# Minibinder mutations against a Clostridiaceae cupin protein

The site on this cupin domain-containing protein from Clostridiaceae posed a problem of mixed chemistry. Its strands offered hydrophobic side chains, but among and around them lay lysines, histidines, acidic residues and exposed backbone. A binder had to cover the nonpolar surface without stranding polar groups away from water or a partner.

Target sequence: MKVVDKVELNPINIESLGDSKKLLGINSKFKTMYFNFEEGKGLPDHVHNSYASIFVYDGKVEITFTTGEKFMLDKGGYLAFDARVKHNVIAQVPSRVLVNISAELNVK

Starting minibinder, 85 residues: DDYYIEYESKEEAEKGLKKIYYNYYKDKDPENYDENRKKVIEALRNHKDNSVEALSRIVSKVFYELFFGEEDLSVDELIELIEKQ

This is the structural model for those sequences.
Amino acid sequence: MKVVDKVELNPINIESLGDSKKLLGINSKFKTMYFNFEEGKGLPDHVHNSYASIFVYDGKVEITFTTGEKFMLDKGGYLAFDARVKHNVIAQVPSRVLVNISAELNVK
Amino acid sequence: DDYYIEYESKEEAEKGLKKIYYNYYKDKDPENYDENRKKVIEALRNHKDNSVEALSRIVSKVFYELFFGEEDLSVDELIELIEKQ
Repeated sequence: MKVVDKVELNPINIESLGDSKKLLGINSKFKTMYFNFEEGKGLPDHVHNSYASIFVYDGKVEITFTTGEKFMLDKGGYLAFDARVKHNVIAQVPSRVLVNISAELNVK
Repeated sequence: DDYYIEYESKEEAEKGLKKIYYNYYKDKDPENYDENRKKVIEALRNHKDNSVEALSRIVSKVFYELFFGEEDLSVDELIELIEKQ
């Protein structure tokens, strides 16, 4: 008899979340975070050794890259990017976002 | 395998930690905000390995644990995280 790893299926309705952050999902391939940022708050300058995406469920954020790119994303806005480029995210109004990051990038 | 932000100086690493602290803890305990922030900054300053490289690794670890960790950290837990690096 083979032992099969279980995958727990727990739907989350982000509309009703009251948290300031929440881990929505994690596995060996990616992690998904929910953030509820107050105006003027966000993720200060940082890097990840990963590819990432940001989706704006509600509100408006600005994402800025040290390579010079700036994007204003509001409700429904989505951006996939190389998170190894230093960047920040700053909420312009109270904003709810999903951030997905891939597993650590490997180089052989 | 930690995320890593390389700061140019100890002063920049401290500024980075202050920005992280503001973004995560502001409004969570406003009465004690300033005192708790001072404790966190002092933990970084008093770390036994105070090279710019070590401070960068510590501040990067703090960022990752606060924003991308599974659990919320109290200020005391954050101080312990810094000290054990």

The binder met the site with its N-terminal loop, helix 1, helix 3 and the loop after it. All structures and binding outcomes here were computational predictions, and none was measured. Each variant was built on and compared with the best design up to that point, called the template. Target residues are identified as such, and all others belong to the binder.

## 1. Asn23Glu and Glu71Trp

Asn23 in helix 1 hydrogen-bonded to the backbone of target Gly42 and lay against target Pro44, while loop residue Glu71 grazed target Lys21. The pair was strongly disfavored by the calculation. Glu23 kept the proline contact but lost the hydrogen bond, and Trp71 gained nothing. An unpaired charge beside the target backbone may have been costly, though neither mutation was tested alone.

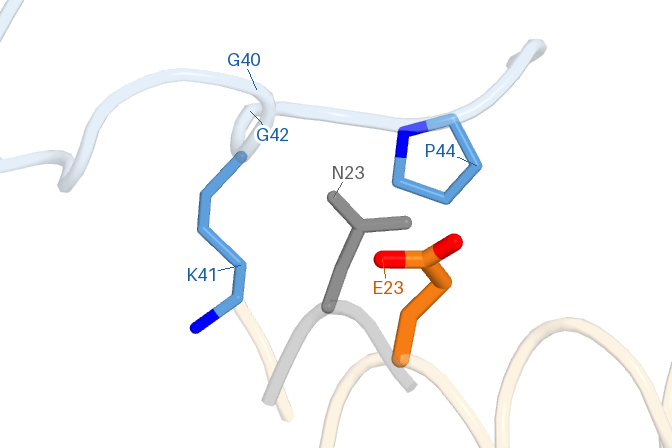
Asn23Glu near target Lys41, Gly42 and Pro44, with the old side chain in gray, the new one in orange and target residues in blue. Here and below, any dashes link polar atoms that lie close in one sampled model; the text counts only contacts that most of the models share.

## 2. Lys19Trp

Lys19 in helix 1 only brushed target Pro44. Tryptophan here was predicted to destabilize the complex. It reached target Pro44 and Ile90, but Asn23 and Phe67 lost their contacts with that proline, and the salt bridge from Asp27 to target Lys41 broke. The bulky ring probably displaced useful neighbors.

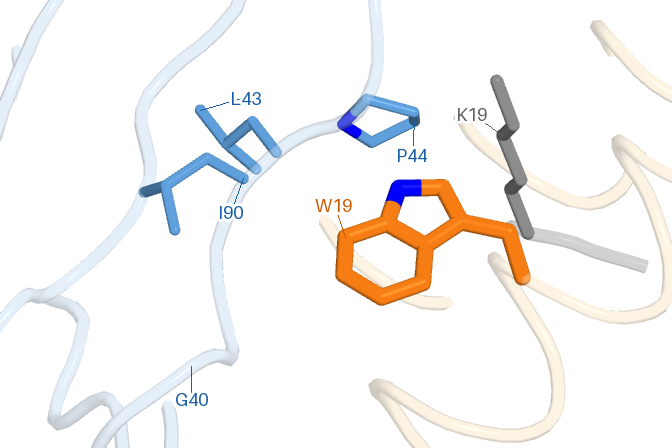
Lys19Trp beside target Leu43, Pro44 and Ile90.

## 3. Phe67Ile and Glu70Arg

Phe67 in helix 3 covered target Phe35, Leu43 and Pro44, and loop residue Glu70 rested on target Leu23. Together the mutations were predicted to be severely damaging, and no reliable binding arrangement emerged. Isoleucine may have underfilled the hydrophobic patch, or arginine may have been repelled by the site's lysines.

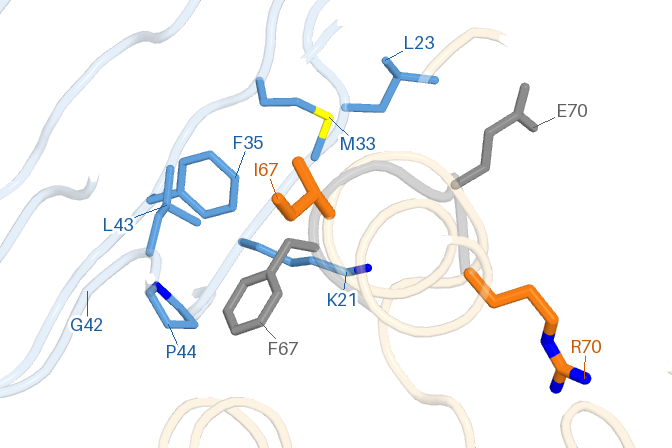
Phe67Ile and Glu70Arg laid onto the template's pose, with target Lys21, Leu23, Phe35, Leu43 and Pro44.

## 4. Leu66Arg

Leu66 in helix 3 used its backbone to hydrogen-bond with target Lys21. The calculation heavily disfavored arginine, leaving the binder's placement uncertain. A positive charge near that lysine could have been responsible, as could the loss of a leucine that supported the binder's own structure.

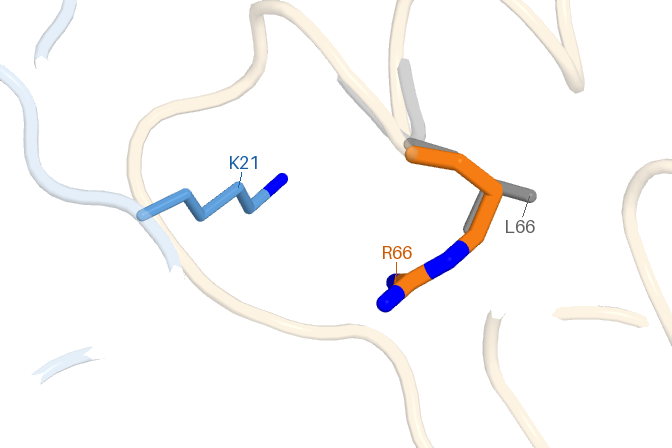
Leu66Arg next to target Lys21.

## 5. Leu66Ala

The same leucine, with its backbone bond to target Lys21, was shortened to alanine. This was predicted to be damaging, though less so than arginine. The bond survived, while Phe68 lost contact with target His48. Both results suggested that the leucine side chain helped position the end of helix 3.

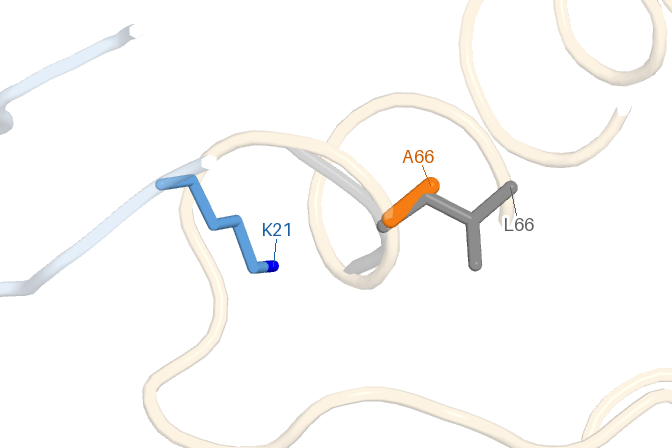
Leu66Ala next to target Lys21.

## 6. Lys28Asn and Phe63Lys

Lys28 in helix 1 had marginal contact with target Ser20, whereas Phe63 in helix 3 sat against target Leu43, Pro44 and His46. The variant was predicted to destabilize the complex greatly and could not be placed with confidence. Burying lysine on a largely nonpolar surface was the likelier cause, although Asn28 may have contributed.

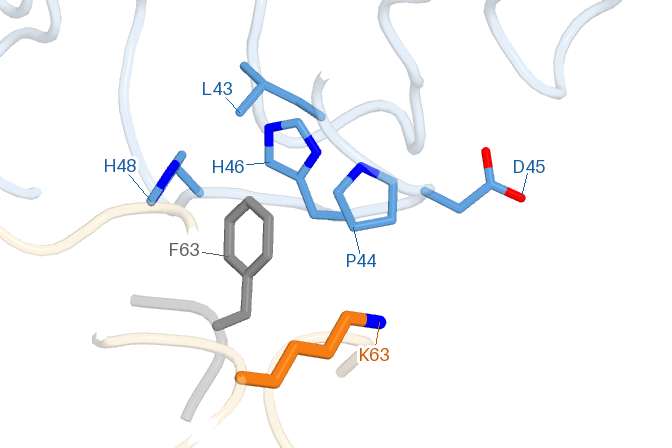
Phe63Lys among target Leu43, Pro44, His46 and His48.

## 7. Ile5Glu

Ile5 in the N-terminal loop leaned on target His46. Glutamate was strongly disfavored by the calculation. It left the histidine and merely skimmed target Lys86, with no salt bridge. New hydrogen bonds appeared elsewhere, but Asn23 lost its bond to target Gly42 and Phe63 drew away from target Leu43. The nonpolar side chain had probably helped seat the binder.

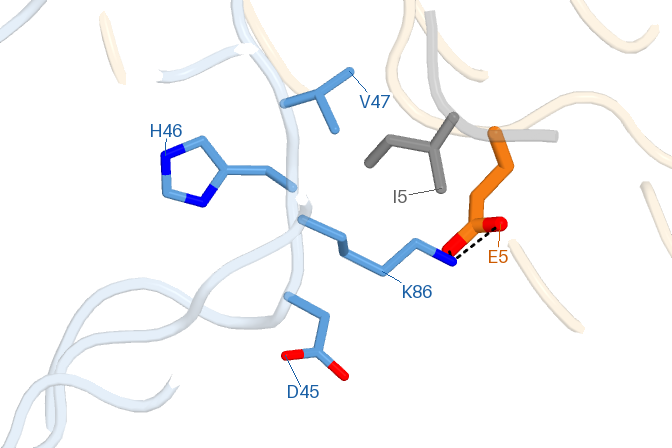
Ile5Glu with target Asp45, His46, Val47 and Lys86.

## 8. Tyr3Phe

Tyr3, also in the N-terminal loop, lay against target His48. Removing its hydroxyl was predicted to be tolerated, with no clear gain. Phe3 touched target His46 and His48, and the loop formed backbone hydrogen bonds with target Val47 and Asn49, while Phe68 lost its contact with target His48. The hydroxyl appeared dispensable.

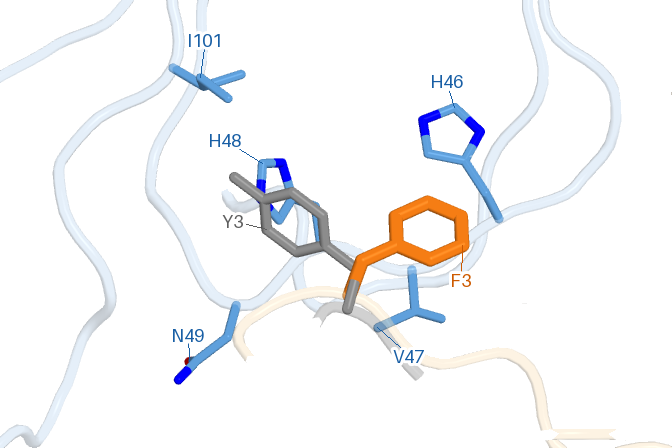
Tyr3Phe near target His46, Val47, His48 and Asn49.

## 9. Tyr24Phe

Tyr24 in helix 1 rested against target Lys21. Here, removing the hydroxyl was predicted to be highly damaging, and the model gave no trustworthy docked position. The tyrosine's contact with the target did not explain so large an effect. Its hydroxyl may have had a role within the binder.

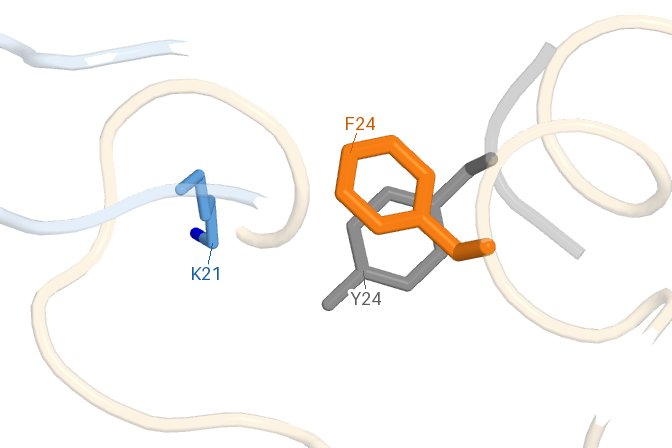
Tyr24Phe beside target Lys21.

## 10. Tyr22Phe

Tyr22 in helix 1 lay along target Lys41. The calculation favored phenylalanine, and this variant became the template. Phe22 made only light contact with target Gly40 and Lys41, while Ile5 gained contacts with target Asp45 and Lys86. The benefit may have come from a subtle reseating of the binder, since the local contacts did not account for it.

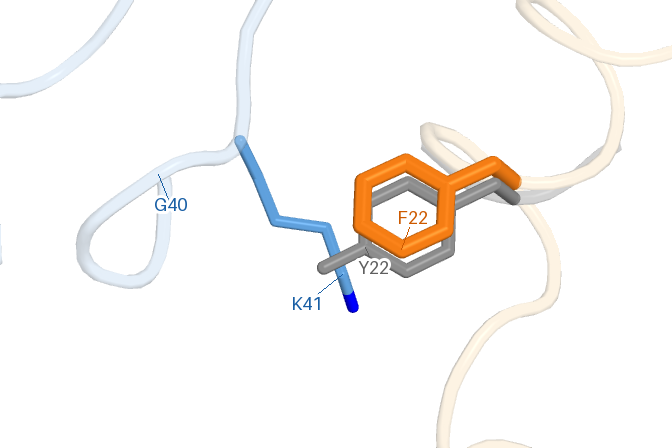
Tyr22Phe with target Gly40 and Lys41.

## 11. Tyr4Phe and Phe68Thr

Loop residue Tyr4 grazed target Val47. Phe68 in helix 3 nestled among target Met33, Phe35, His48, Val99 and Ile101, with its backbone hydrogen-bonded to target Lys31. A large destabilization of the complex was predicted, with no dependable binding geometry. Small, polar threonine probably left the hydrophobic surface uncovered, but its effect was not separated from that of Phe4.

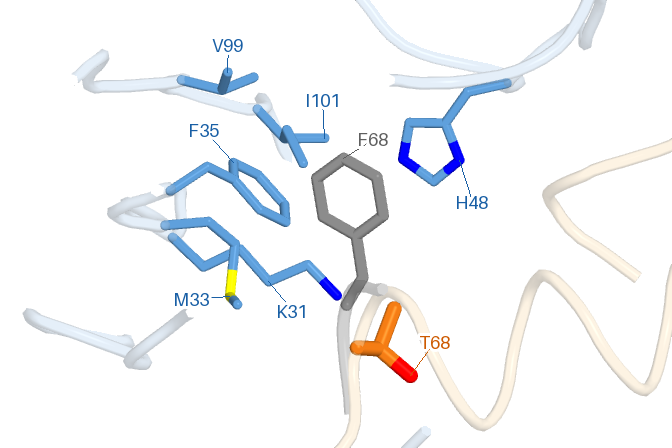
Phe68Thr among target Lys31, Met33, Phe35, His48, Val99 and Ile101.

## 12. Phe63Val and Glu70Ser

Phe63 spanned target Leu43, Pro44 and His46, and Glu70 touched target Leu23. Shortening both was sharply disfavored by the calculation, which found no convincing complex. Valine has limited reach and suits helices poorly, while serine may have given up the leucine contact. Either could have mattered.

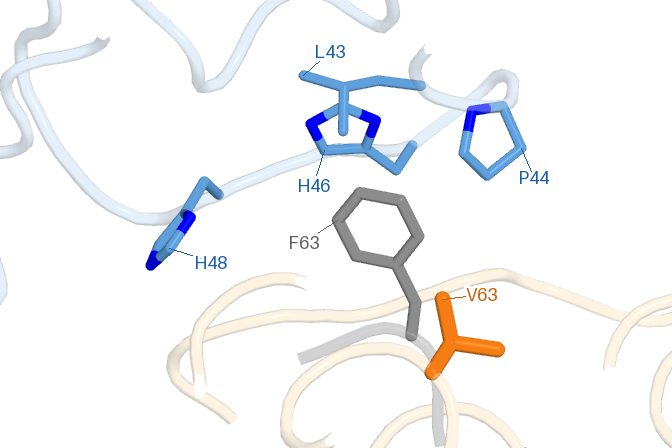
Phe63Val facing target Leu43, Pro44, His46 and His48.

## 13. Phe63Trp and Phe67Leu

These phenylalanines, a helical turn apart, shared target Leu43 and Pro44, with Phe63 also reaching target His46 and Phe67 reaching target Phe35. Enlarging one and shrinking the other was predicted to be very damaging. The binder's position became uncertain although both residues stayed hydrophobic, suggesting that shape mattered at one or both positions.

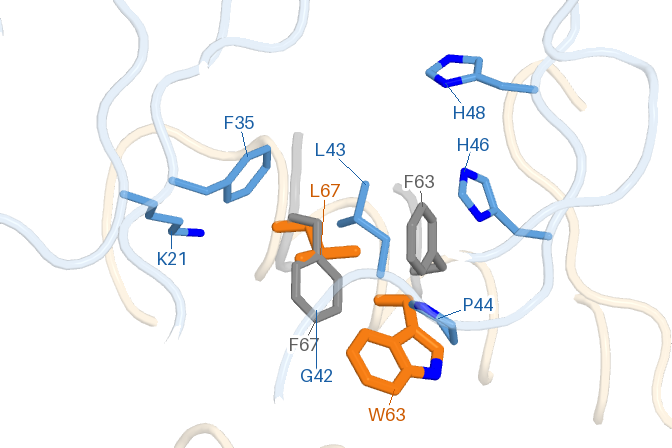
Phe63Trp and Phe67Leu with target Phe35, Leu43, Pro44 and His46.

## 14. Lys26Glu and Tyr64Asp

In the template, Lys26 of helix 1 lay against target Lys41 and hydrogen-bonded to it through the backbone, while Tyr64 of helix 3 touched target His48. The pair was predicted to stabilize the complex and was carried forward, with Phe22, into a new template. Glu26 formed a salt bridge with target Lys41, replacing the one from Asp27, and Asp64 hydrogen-bonded to target His48. Turning a like-charge pairing into an attraction and giving the histidine a polar partner both made chemical sense, but neither could be credited separately.

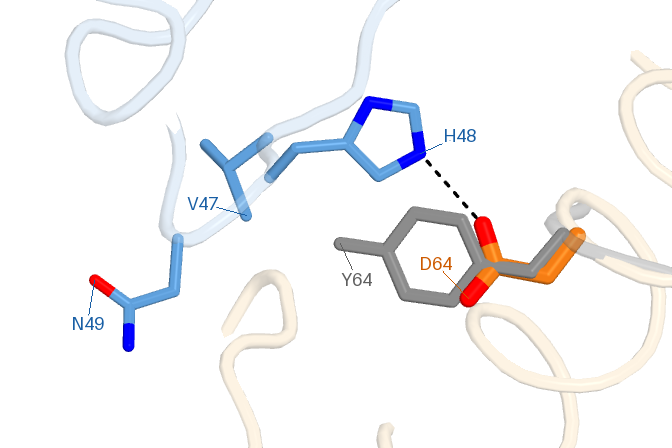
Tyr64Asp near target Val47, His48 and Asn49.

## 15. Asn23Leu

Asn23 now touched target Gly42 and Pro44 and still hydrogen-bonded to the glycine backbone. Leucine was predicted to destabilize the complex substantially. It contacted target Lys41 and Pro44, but the hydrogen bond vanished and the N-terminal loop lost contacts with target Asp45, Asn49 and Arg84. Leucine apparently added too little packing to repay the lost bond.

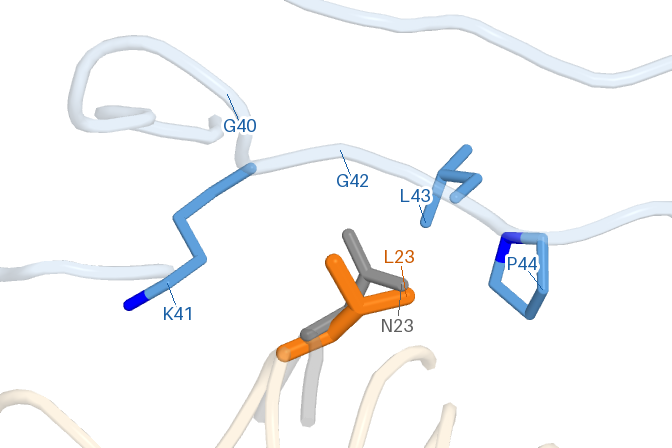
Asn23Leu with target Lys41, Gly42, Leu43 and Pro44.

## 16. Phe63Leu

Phe63, still against target Leu43, Pro44 and His46, was this time mutated alone. Leucine was predicted to be tolerated, matching the template without displacing it. Leu63 kept target Pro44 and His46 but no longer reached target Leu43. A medium-sized, helix-friendly hydrophobic residue seemed sufficient without an aromatic ring.

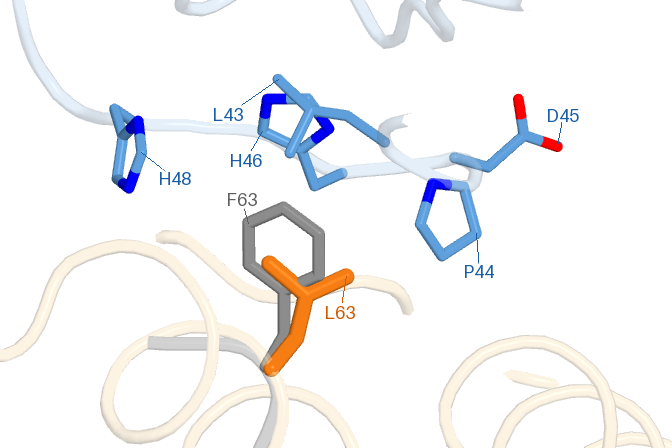
Phe63Leu facing target Leu43, Pro44 and His46.

## 17. Tyr3Leu and Phe68Leu

Tyr3 contacted target His48, Asn49 and Arg84. Phe68 occupied the patch of target Met33, Phe35, His48, Val99 and Ile101. The calculation neither favored nor disfavored the two leucines, so the template stayed. Leu3 kept the tyrosine's partners and added target Val47. Leu68 retained only target His48, Ile101 and the backbone bond to target Lys31. Partial hydrophobic coverage may have sufficed, or Leu3 may have offset a loss.

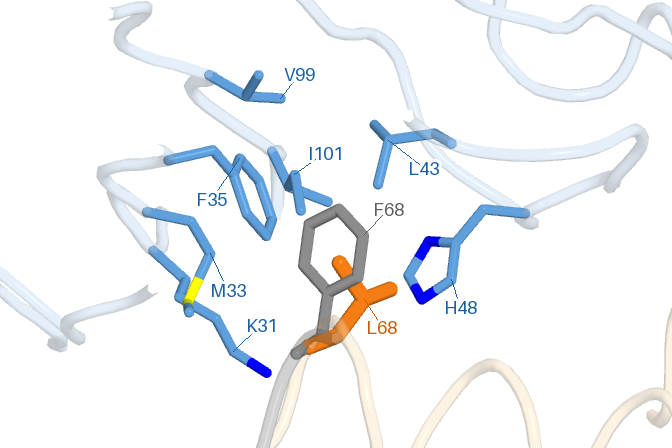
Phe68Leu among target Met33, Phe35, His48, Val99 and Ile101.

## 18. Asn23Phe

Asn23, with its hydrogen bond to target Gly42 and its contact with target Pro44, was replaced by an aromatic residue. Phenylalanine was predicted to be tolerated but no better, and was not kept. It gave up the hydrogen bond and spread across target Lys41, Gly42, Leu43, Pro44 and Ile90. This broader packing probably compensated where leucine's had not.

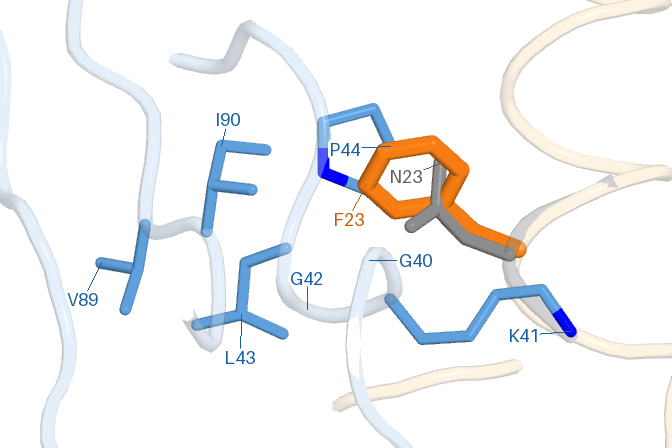
Asn23Phe with target Lys41, Gly42, Leu43, Pro44 and Ile90.

## The final design

The best design was variant 14, carrying Tyr22Phe, Lys26Glu and Tyr64Asp. The calculation favored it over the starting binder by a wide margin and modelled its interface with confidence.

Final sequence: DDYYIEYESKEEAEKGLKKIYFNYYEDKDPENYDENRKKVIEALRNHKDNSVEALSRIVSKVFDELFFGEEDLSVDELIELIEKQ

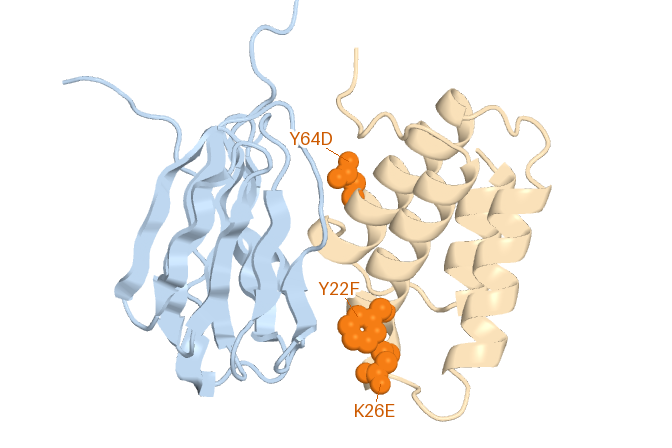
The final complex, with the target in pale blue, the binder in pale orange and side chains that differ from the start as orange spheres.

## What the target wanted from a binder

The predictions favored a hydrophobic face on helix 3, with positions 63, 67 and 68 covering target Met33, Phe35, Leu43, Pro44, Val99 and Ile101. Phenylalanine served at all three. Leucine was tolerated at 63 and, alongside Leu3, at 68. Variants with lysine, valine or tryptophan at 63, an aliphatic residue at 67 or threonine at 68 were strongly disfavored, though each carried a second mutation.

Around this core, the predictions favored Ile5 against target His46, Leu66 and Tyr24 near target Lys21, and phenylalanine over tyrosine at 22. They also favored Glu26 and Asp64 together, facing target Lys41 and His48. Position 23 called for either asparagine's hydrogen bond to target Gly42 or phenylalanine's broad packing, while position 3 accepted tyrosine, phenylalanine or leucine.

The calculations argued against glutamate at 5, tryptophan at 19, leucine at 23, phenylalanine at 24, and arginine or alanine at 66. Overall, they favored keeping the nonpolar core covered and introducing charge only where the target offered a direct partner.